Redesigning a helical minibinder for a pyridoxamine 5'-phosphate oxidase family protein

The target was a protein of the pyridoxamine 5'-phosphate oxidase family. Its binding site lay mainly across beta strands, where hydrophobic side chains alternated with polar and charged ones, and extended onto nearby loops.

Target sequence: MLTDPRGLRELTADEALRRLGGVPVGRIVFTSNALPTIRPVNHRLVDGAVVLRCHGGAAVLGAVGQVVAYEADEIDLASRLAWSVIATGIAGEVSDPDELAQLERLVEPWLAHDMTHTIRIRPQLVTGFEVIAADQPTDARHPPPMGESMLAQPG

Starting binder, 67 residues: GKEEAIEKIDALFQMRIAVSIEWAQRFMEELEKGNYEFAEFFLEIGPRQSKKIMELILKEYEEYLKQ

Modelled complex:
């Protein structure tokens, strides 16, 4: 049986975007030749939009003009916390030379040598969830060292 | 127009399928590593995120009907 989802919290759109902007890698999800396609890419969050680069022959260029999903997640092994977010919107290619030059310096490409195209996703919907750390009992039933309540309650 | 709305709705359905495949892959990856808590996380969020995409599809359908 799956774990109780009570430990999941839905992120606000703003929280989800901040999480997405705080990691350098995500996955663009789109359709190519009527088939779902998923590609890991480097990205940056710029003015609320997801910006990524790809090479001229990349399958990701097929996403331009489509509604796409961009997913990012992070797992913190030490705390056992995790989150996942999706930004959903239309992918477009950035063509303005001044904007392109600025954005290209901000986005670290997955394969730097041949990253010549810039794609921007302006989210129509941003959704996300995170796992909240397991509760630690904080009530009097968990005594301090030499706790009086545990010594006073014999089983 | 209507053709554009229909294309967007179709794309959203296809995207929902693609996202479900991604979460199944992430689940299997973590399961094979023995990271059961993380595998369960991906299994739990898949349906929740799919529901959010369906809500967007319904919104686009409402816009389609207005045309």
């Amino acid at each position: 049986m799956l774990t109780d989802p009570r430990g999941l919290r839905e992120l606000t759109a703003d929280e989800a975007l901040r999480r997405l902007g705080g990691v350098p890698v995500g996955r663009i999800v789109f359709t190519s030749n009527a088939l779902p396609t998923i590609r890991p890419v480097n990205h940056r969050l710029v003015d609320g939009a997801v910006v990524l680069r790809c090479h001229g022959g990349a399958a990701v260029l097929g996403a331009v003009g489509q509604v796409v999903a961009y997913e990012a997640d992070e797992i913190d092994l030490a705390s056992r916390l995790a989150w996942s977010v999706i930004a959903t919107g239309i992918a477009g290619e950035v063509s303005d030379p001044d904007e392109l030059a600025q954005l290209e310096r901000l986005v670290e490409p997955w394969l730097a040598h041949d990253m010549t195209h810039t794609i921007r996703i302006r989210p129509q919907l941003v959704t996300g969830f995170e796992v909240i750390a397991a509760d630690q009992p904080t009530d009097a039933r968990h005594p301090p060292p030499m706790g009086e309540s545990m010594l006073a309650q014999p089983g | 127009g209507k053709e554009e709305a229909i294309e967007k709705i179709d794309a959203l359905f296809q995207m929902r399928i693609a996202v479900s495949i991604e979460w199944a892959q992430r689940f299997m990856e973590e399961l094979e590593k023995g990271n059961y808590e993380f595998a369960e996380f991906f299994l739990e969020i898949g349906p929740r995120q799919s529901k959010k995409i369906m809500e967007l599809i319904l919104k686009e359908y409402e816009e389609y009907l207005k045309q």

All structures and binding outcomes here were computed, and none was measured.

The binder presented two helices. On the first, Met15, Val19 and Trp23 rested against target residues including Ala69, Val29 and Ile86, while binder Glu22 and Arg26 faced a charged patch formed by target Arg27, Glu71 and Asp73. On the second, Phe38, Phe41 and Phe42 covered the surface around target Ile75 and Ala82. Each variant was made from, and compared with, the best binder so far, called the working design.

The predicted effect of Q14E on binding, judged against the starting design, was an improvement. In the first helix, glutamine and glutamate alike only grazed target Thr31, so the local contacts did not explain the gain. Elsewhere, binder Glu30 came to rest against target Ile75. Q14E was carried forward.

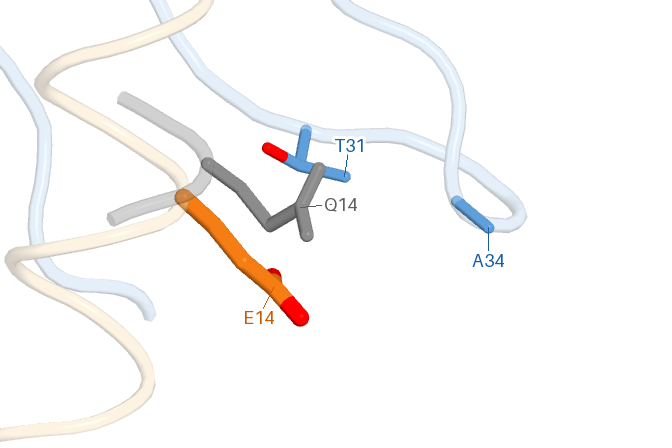
Q14E near target Thr31 and Ala34, with the old side chain gray, the new one orange and target residues blue. Each close-up shows one of several predicted models, with close polar atoms joined by dashes; the description keeps to bonds found in a majority of the models.

W23R+I45G was a large predicted regression from the working design. Binder Trp23 had lain against target Ile86, and binder Ile45 against target Leu8 and Phe129, but the variant could not be placed reliably. Arginine brought a charge to a nonpolar contact, while glycine removed a side chain and may have loosened the second helix. Either could have been responsible, and both were discarded.

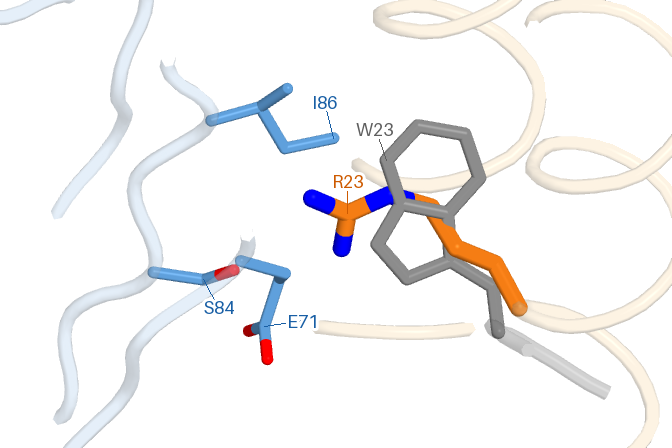
W23R laid onto the earlier design's pose, with target Glu71, Ser84 and Ile86.

With N35W, the binder was predicted to fall far short of the working design. Asn35, in the loop between the helices, had only brushed target Leu77, yet its replacement left no dependable binding pose. Asparagine can adopt backbone conformations that most residues disfavor, so it may have supported the turn. It was retained.

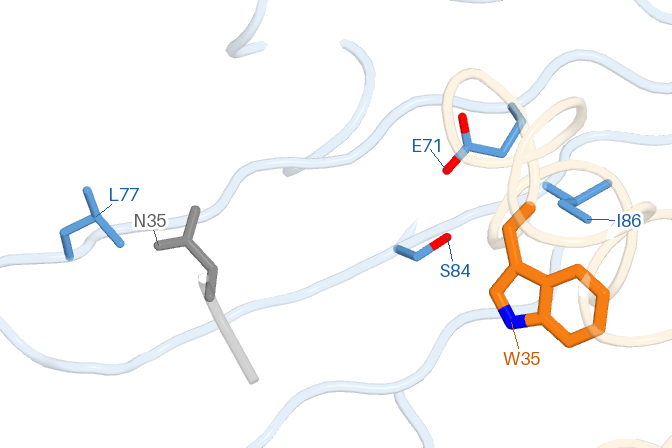
N35W superimposed on the earlier design's pose, with target Glu71, Leu77, Ser84 and Ile86.

The computed effect of W23Y was a large improvement. Tyrosine preserved this first-helix position's contact with target Ile86, reached target Glu71 and Ser84, and formed a hydrogen bond to the serine. A smaller aromatic ring tipped with a hydroxyl apparently suited this boundary between nonpolar and polar surface. W23Y joined Q14E in the working design.

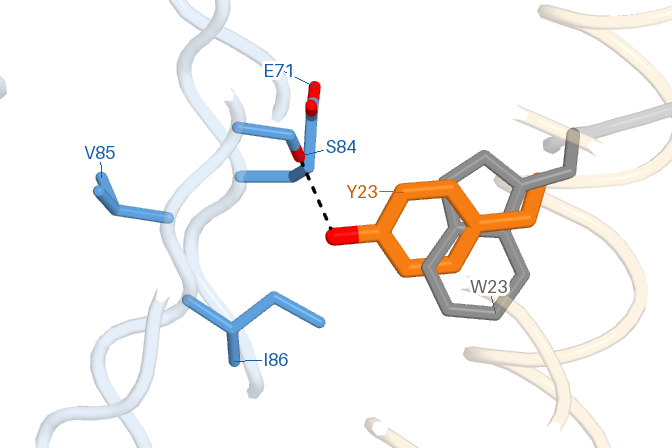
W23Y beside target Glu71, Ser84 and Ile86.

V19H marked a steep regression in predicted binding and was rejected. Like valine, histidine touched target Ile86, and it added a hydrogen bond to target Thr88. However, binder Lys8 lost its hydrogen bond to target Gln124, and binder Gln49 left target Ile86. The larger, more polar ring may have disturbed how the first helix sat on the strands.

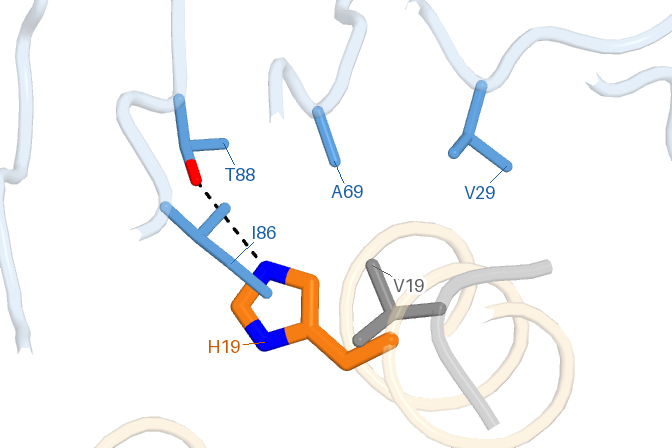
V19H among target Val29, Ala69, Ile86 and Thr88.

The Q25F variant was predicted to underperform the working design. Binder Gln25 had skimmed target Arg27 and Ile38, whereas phenylalanine lay against the arginine, and binder Phe41 also reached target Phe129. These added contacts did not account for the decline, and glutamine stayed.

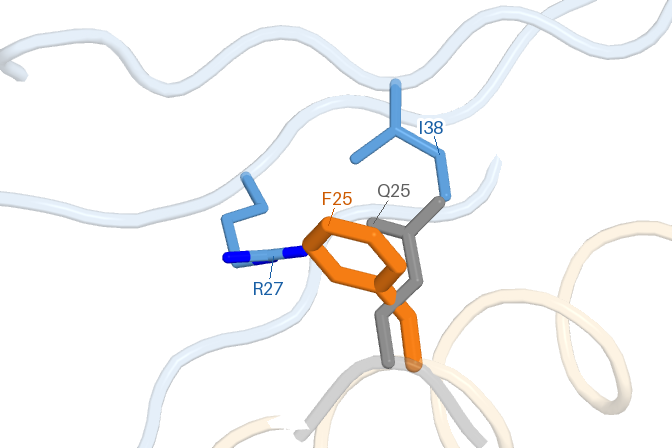
Q25F beside target Arg27 and Ile38.

The modelled effect of E37Y was neutral. Binder Glu37, early in the second helix, had formed a salt bridge with target Arg80 while lying near the like charge of target Asp4. Tyrosine instead leaned against target Arg6 and Arg80. New packing and relief of repulsion may have offset the lost attraction. The substitution was not adopted.

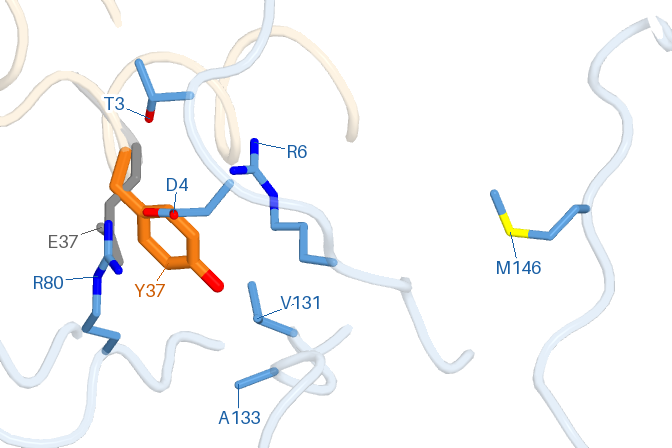
E37Y near target Asp4, Arg6 and Arg80.

I21A brought essentially no predicted change from the working design. Binder Ile21 had touched target Pro36 and Ile38, and alanine kept only the proline contact. Bulk at this first-helix position therefore seemed dispensable, but its removal offered no advantage, and isoleucine remained.

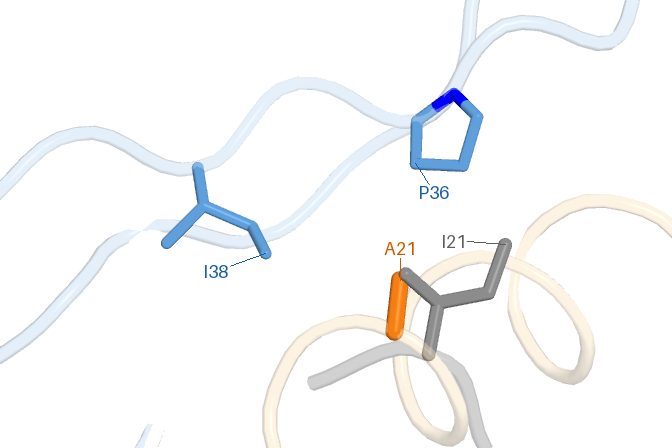
I21A beside target Pro36 and Ile38.

With A18M+R26H, the binder was expected to perform like the working design. Methionine extended the alanine's contact with target Pro36 to Val29, Phe30 and Thr31. Histidine exchanged the arginine's salt bridge to target Asp73, and its repulsion from target Arg27, for hydrogen bonds to both and to target Glu71. The richer contacts yielded no net benefit, and neither substitution was kept.

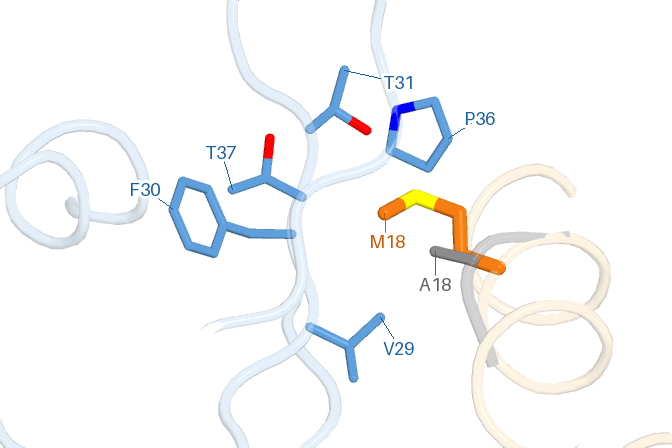
A18M among target Val29, Phe30, Thr31 and Pro36.

The effect of N35V was a large reduction in predicted binding. Binder Asn35 had made only glancing contact with target Ile75 and Leu77, but valine, like tryptophan, left the binder's placement uncertain. The same result from such different side chains strengthened the inference that asparagine helped shape the loop. The variant was discarded.

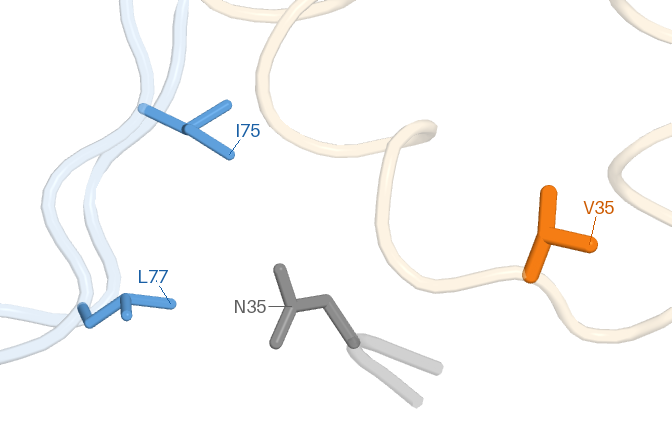
N35V laid onto the earlier design's pose, near target Ile75 and Leu77.

F41Q was a severe computed regression and was set aside. From the second helix, Phe41 had contacted target Leu8, Ala82, Trp83, Ser84, Glu130 and Val131. With glutamine, no reliable arrangement of the complex emerged. A flexible polar amide probably could not replace a broad hydrophobic ring spanning several strands.

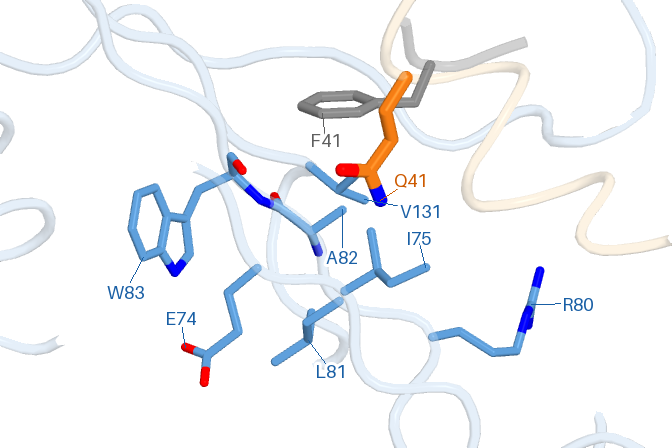
F41Q superimposed on the earlier design's pose, with target Ile75, Ala82, Trp83 and Val131.

The V19Y variant was predicted to perform far below the working design. Tyrosine maintained the valine's contact with target Ile86, and binder Met15 gained one with target Val67, so the contacts alone offered no explanation. Together with V19H, the result suggested that a ring was too bulky here. Valine was retained.

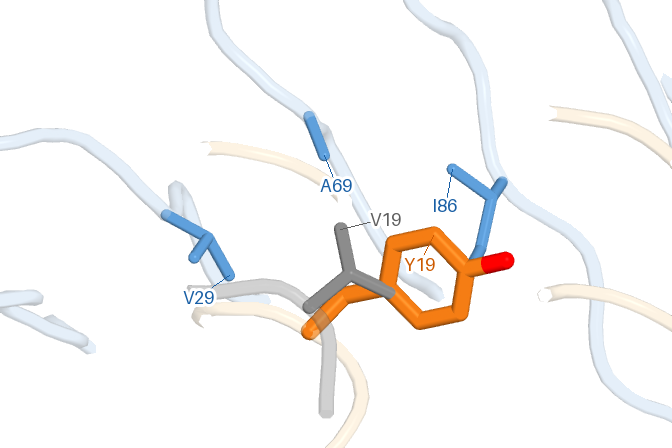
V19Y among target Val29, Ala69 and Ile86.

Judged against the working design, the predicted effect of R26K+E40T was neutral. Lysine reproduced the arginine's salt bridge to target Asp73 and its proximity to target Arg27. Threonine gave up the glutamate's packing against target Leu2 and Thr3 and its hydrogen bonding to the latter, while binder Glu14 gained a backbone hydrogen bond with target Thr31. The contacts at the target's amino terminus appeared dispensable, or compensated in this pairing. Neither substitution was adopted.

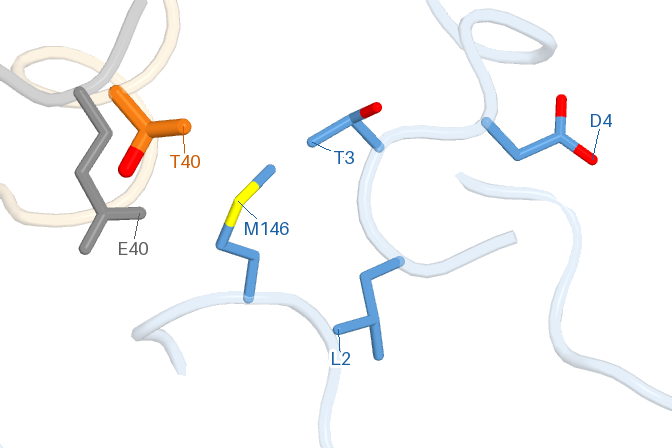
E40T near target Leu2, Thr3 and Asp4.

F41P produced a large regression in modelled binding and was rejected. The phenylalanine's contacts around target Ala82, Trp83 and Val131 gave way to a complex with no trustworthy pose. Proline could have distorted the second helix, but the glutamine result suggested that losing the ring was damaging enough.

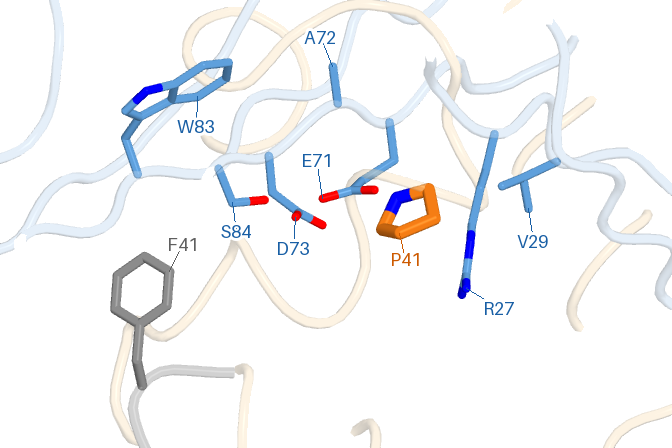
F41P laid onto the earlier design's pose, with target Asp73, Trp83 and Ser84.

With E29L, the binder was predicted to match the working design. Glu29, late in the first helix, had formed a salt bridge with target Arg27, whereas leucine made no persistent contact with the target. That charge pair apparently contributed little, as is common when water competes for surface charges. The working design was unchanged.

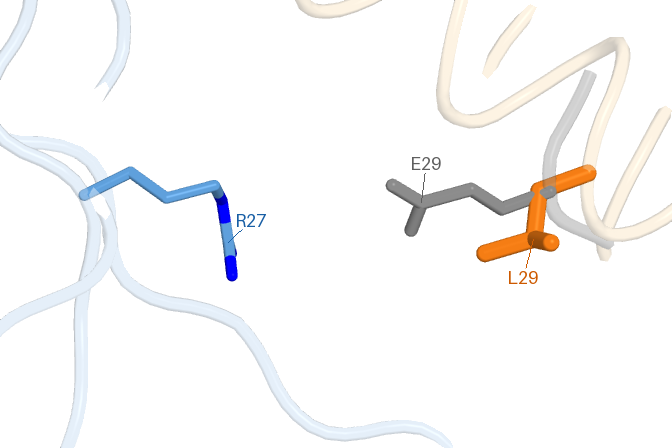
E29L beside target Arg27.

The computed effect of L12A+E40D was a reduction in binding, and the pair was dropped. Alanine lost the leucine's faint contact with target Val67, and the shorter aspartate lost the glutamate's hold on target Leu2 and Thr3. Binder Lys8 and Ala11 also lost their interactions with target Gln124 and Val67, respectively. Because E40T had been tolerated in another pairing, L12A was a plausible cause, although neither substitution was examined alone.

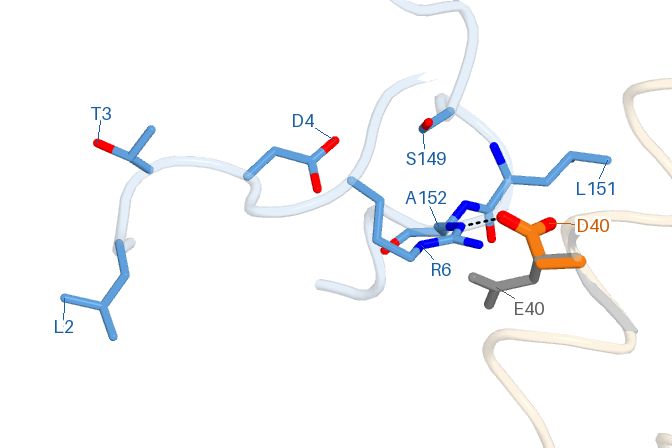
E40D near target Leu2, Thr3, Asp4 and Arg6.

E22Y+Q49N was a predicted improvement on the working design. Binder Glu22 had formed a salt bridge with target Arg27 but lay close to the acidic target residues Glu71 and Asp73. Tyrosine hydrogen-bonded to target Arg27 and Glu71 and preserved contact with Val29 and Ile38, while binder Arg26 gained a salt bridge to target Glu71. On the second helix, Asn49 retained the glutamine's contacts with target Ile86 and Phe129 and a hydrogen bond to target Thr127, but lost the bond to that residue's backbone. Relief of charge repulsion was a reasonable explanation, though the contributions could not be separated. Both substitutions were carried forward.

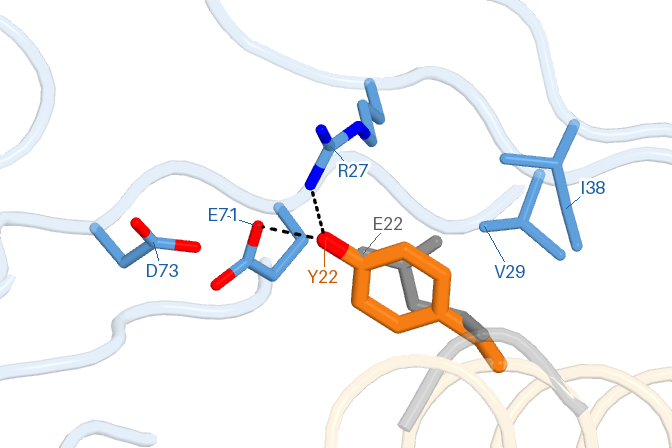
E22Y among target Arg27, Val29, Ile38, Glu71 and Asp73.

The K8Q variant was expected to bind much like the new working design. Glutamine preserved the hydrogen bond from this first-helix position to target Gln124, suggesting that a polar group sufficed without a positive charge. Lysine was kept.

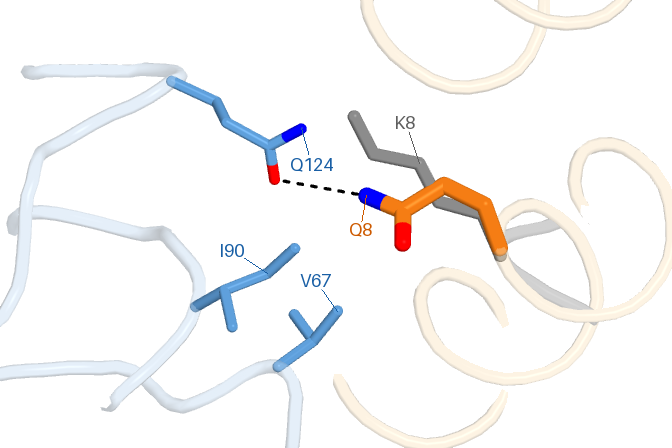
K8Q near target Val67, Ile90 and Gln124.

The predicted effect of F42Y was neutral. Tyrosine maintained the phenylalanine's contact with target Ile75 and added a hydrogen bond to target Asp73. Meanwhile, binder Tyr22 and Glu40 lost hydrogen bonds to target Arg27 and Thr3, respectively, which may have cancelled any gain. The substitution was not adopted.

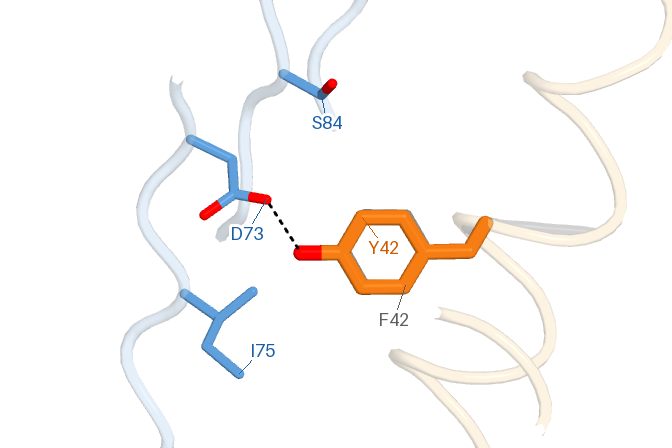
F42Y beside target Asp73, Ile75 and Ser84.

The best design overall carried Q14E+E22Y+W23Y+Q49N. Its interface was modelled with confidence, and its predicted binding was far better than that of the starting binder.

Final sequence: GKEEAIEKIDALFEMRIAVSIYYAQRFMEELEKGNYEFAEFFLEIGPRNSKKIMELILKEYEEYLKQ

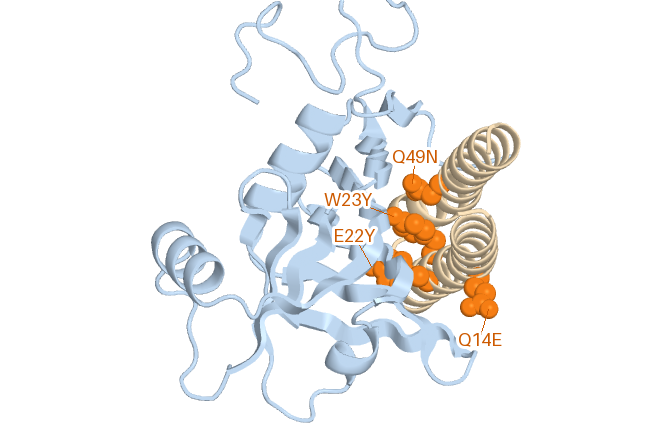
The final complex, with the target pale blue, the binder pale orange and side chains that differ from the start shown as orange spheres.

The predictions favored a binder that laid hydrophobic side chains across the target's strands and met neighboring polar groups with hydroxyls. Binder Phe41 appeared to be an anchor, accompanied by Phe38, Ile45 and an aromatic ring at position 42. On the first helix, the preferred residues were a compact valine at 19 and a tyrosine at 23 that reached both target Ile86 and Ser84. An uncharged Tyr22 facing the target's charged patch was favored together with binder Asn49, and binder Glu14 helped for reasons that remained unclear.

The predictions disfavored rings at binder position 19, phenylalanine at 25, replacement of Phe41 or the loop residue Asn35, and the pairs W23R+I45G and L12A+E40D. Binder positions 8, 21, 29 and 37 tolerated the substitutions tried. Added contacts did not reliably improve predicted binding, which seemed to depend more on side chains of suitable size and polarity and on an undisturbed loop between the helices.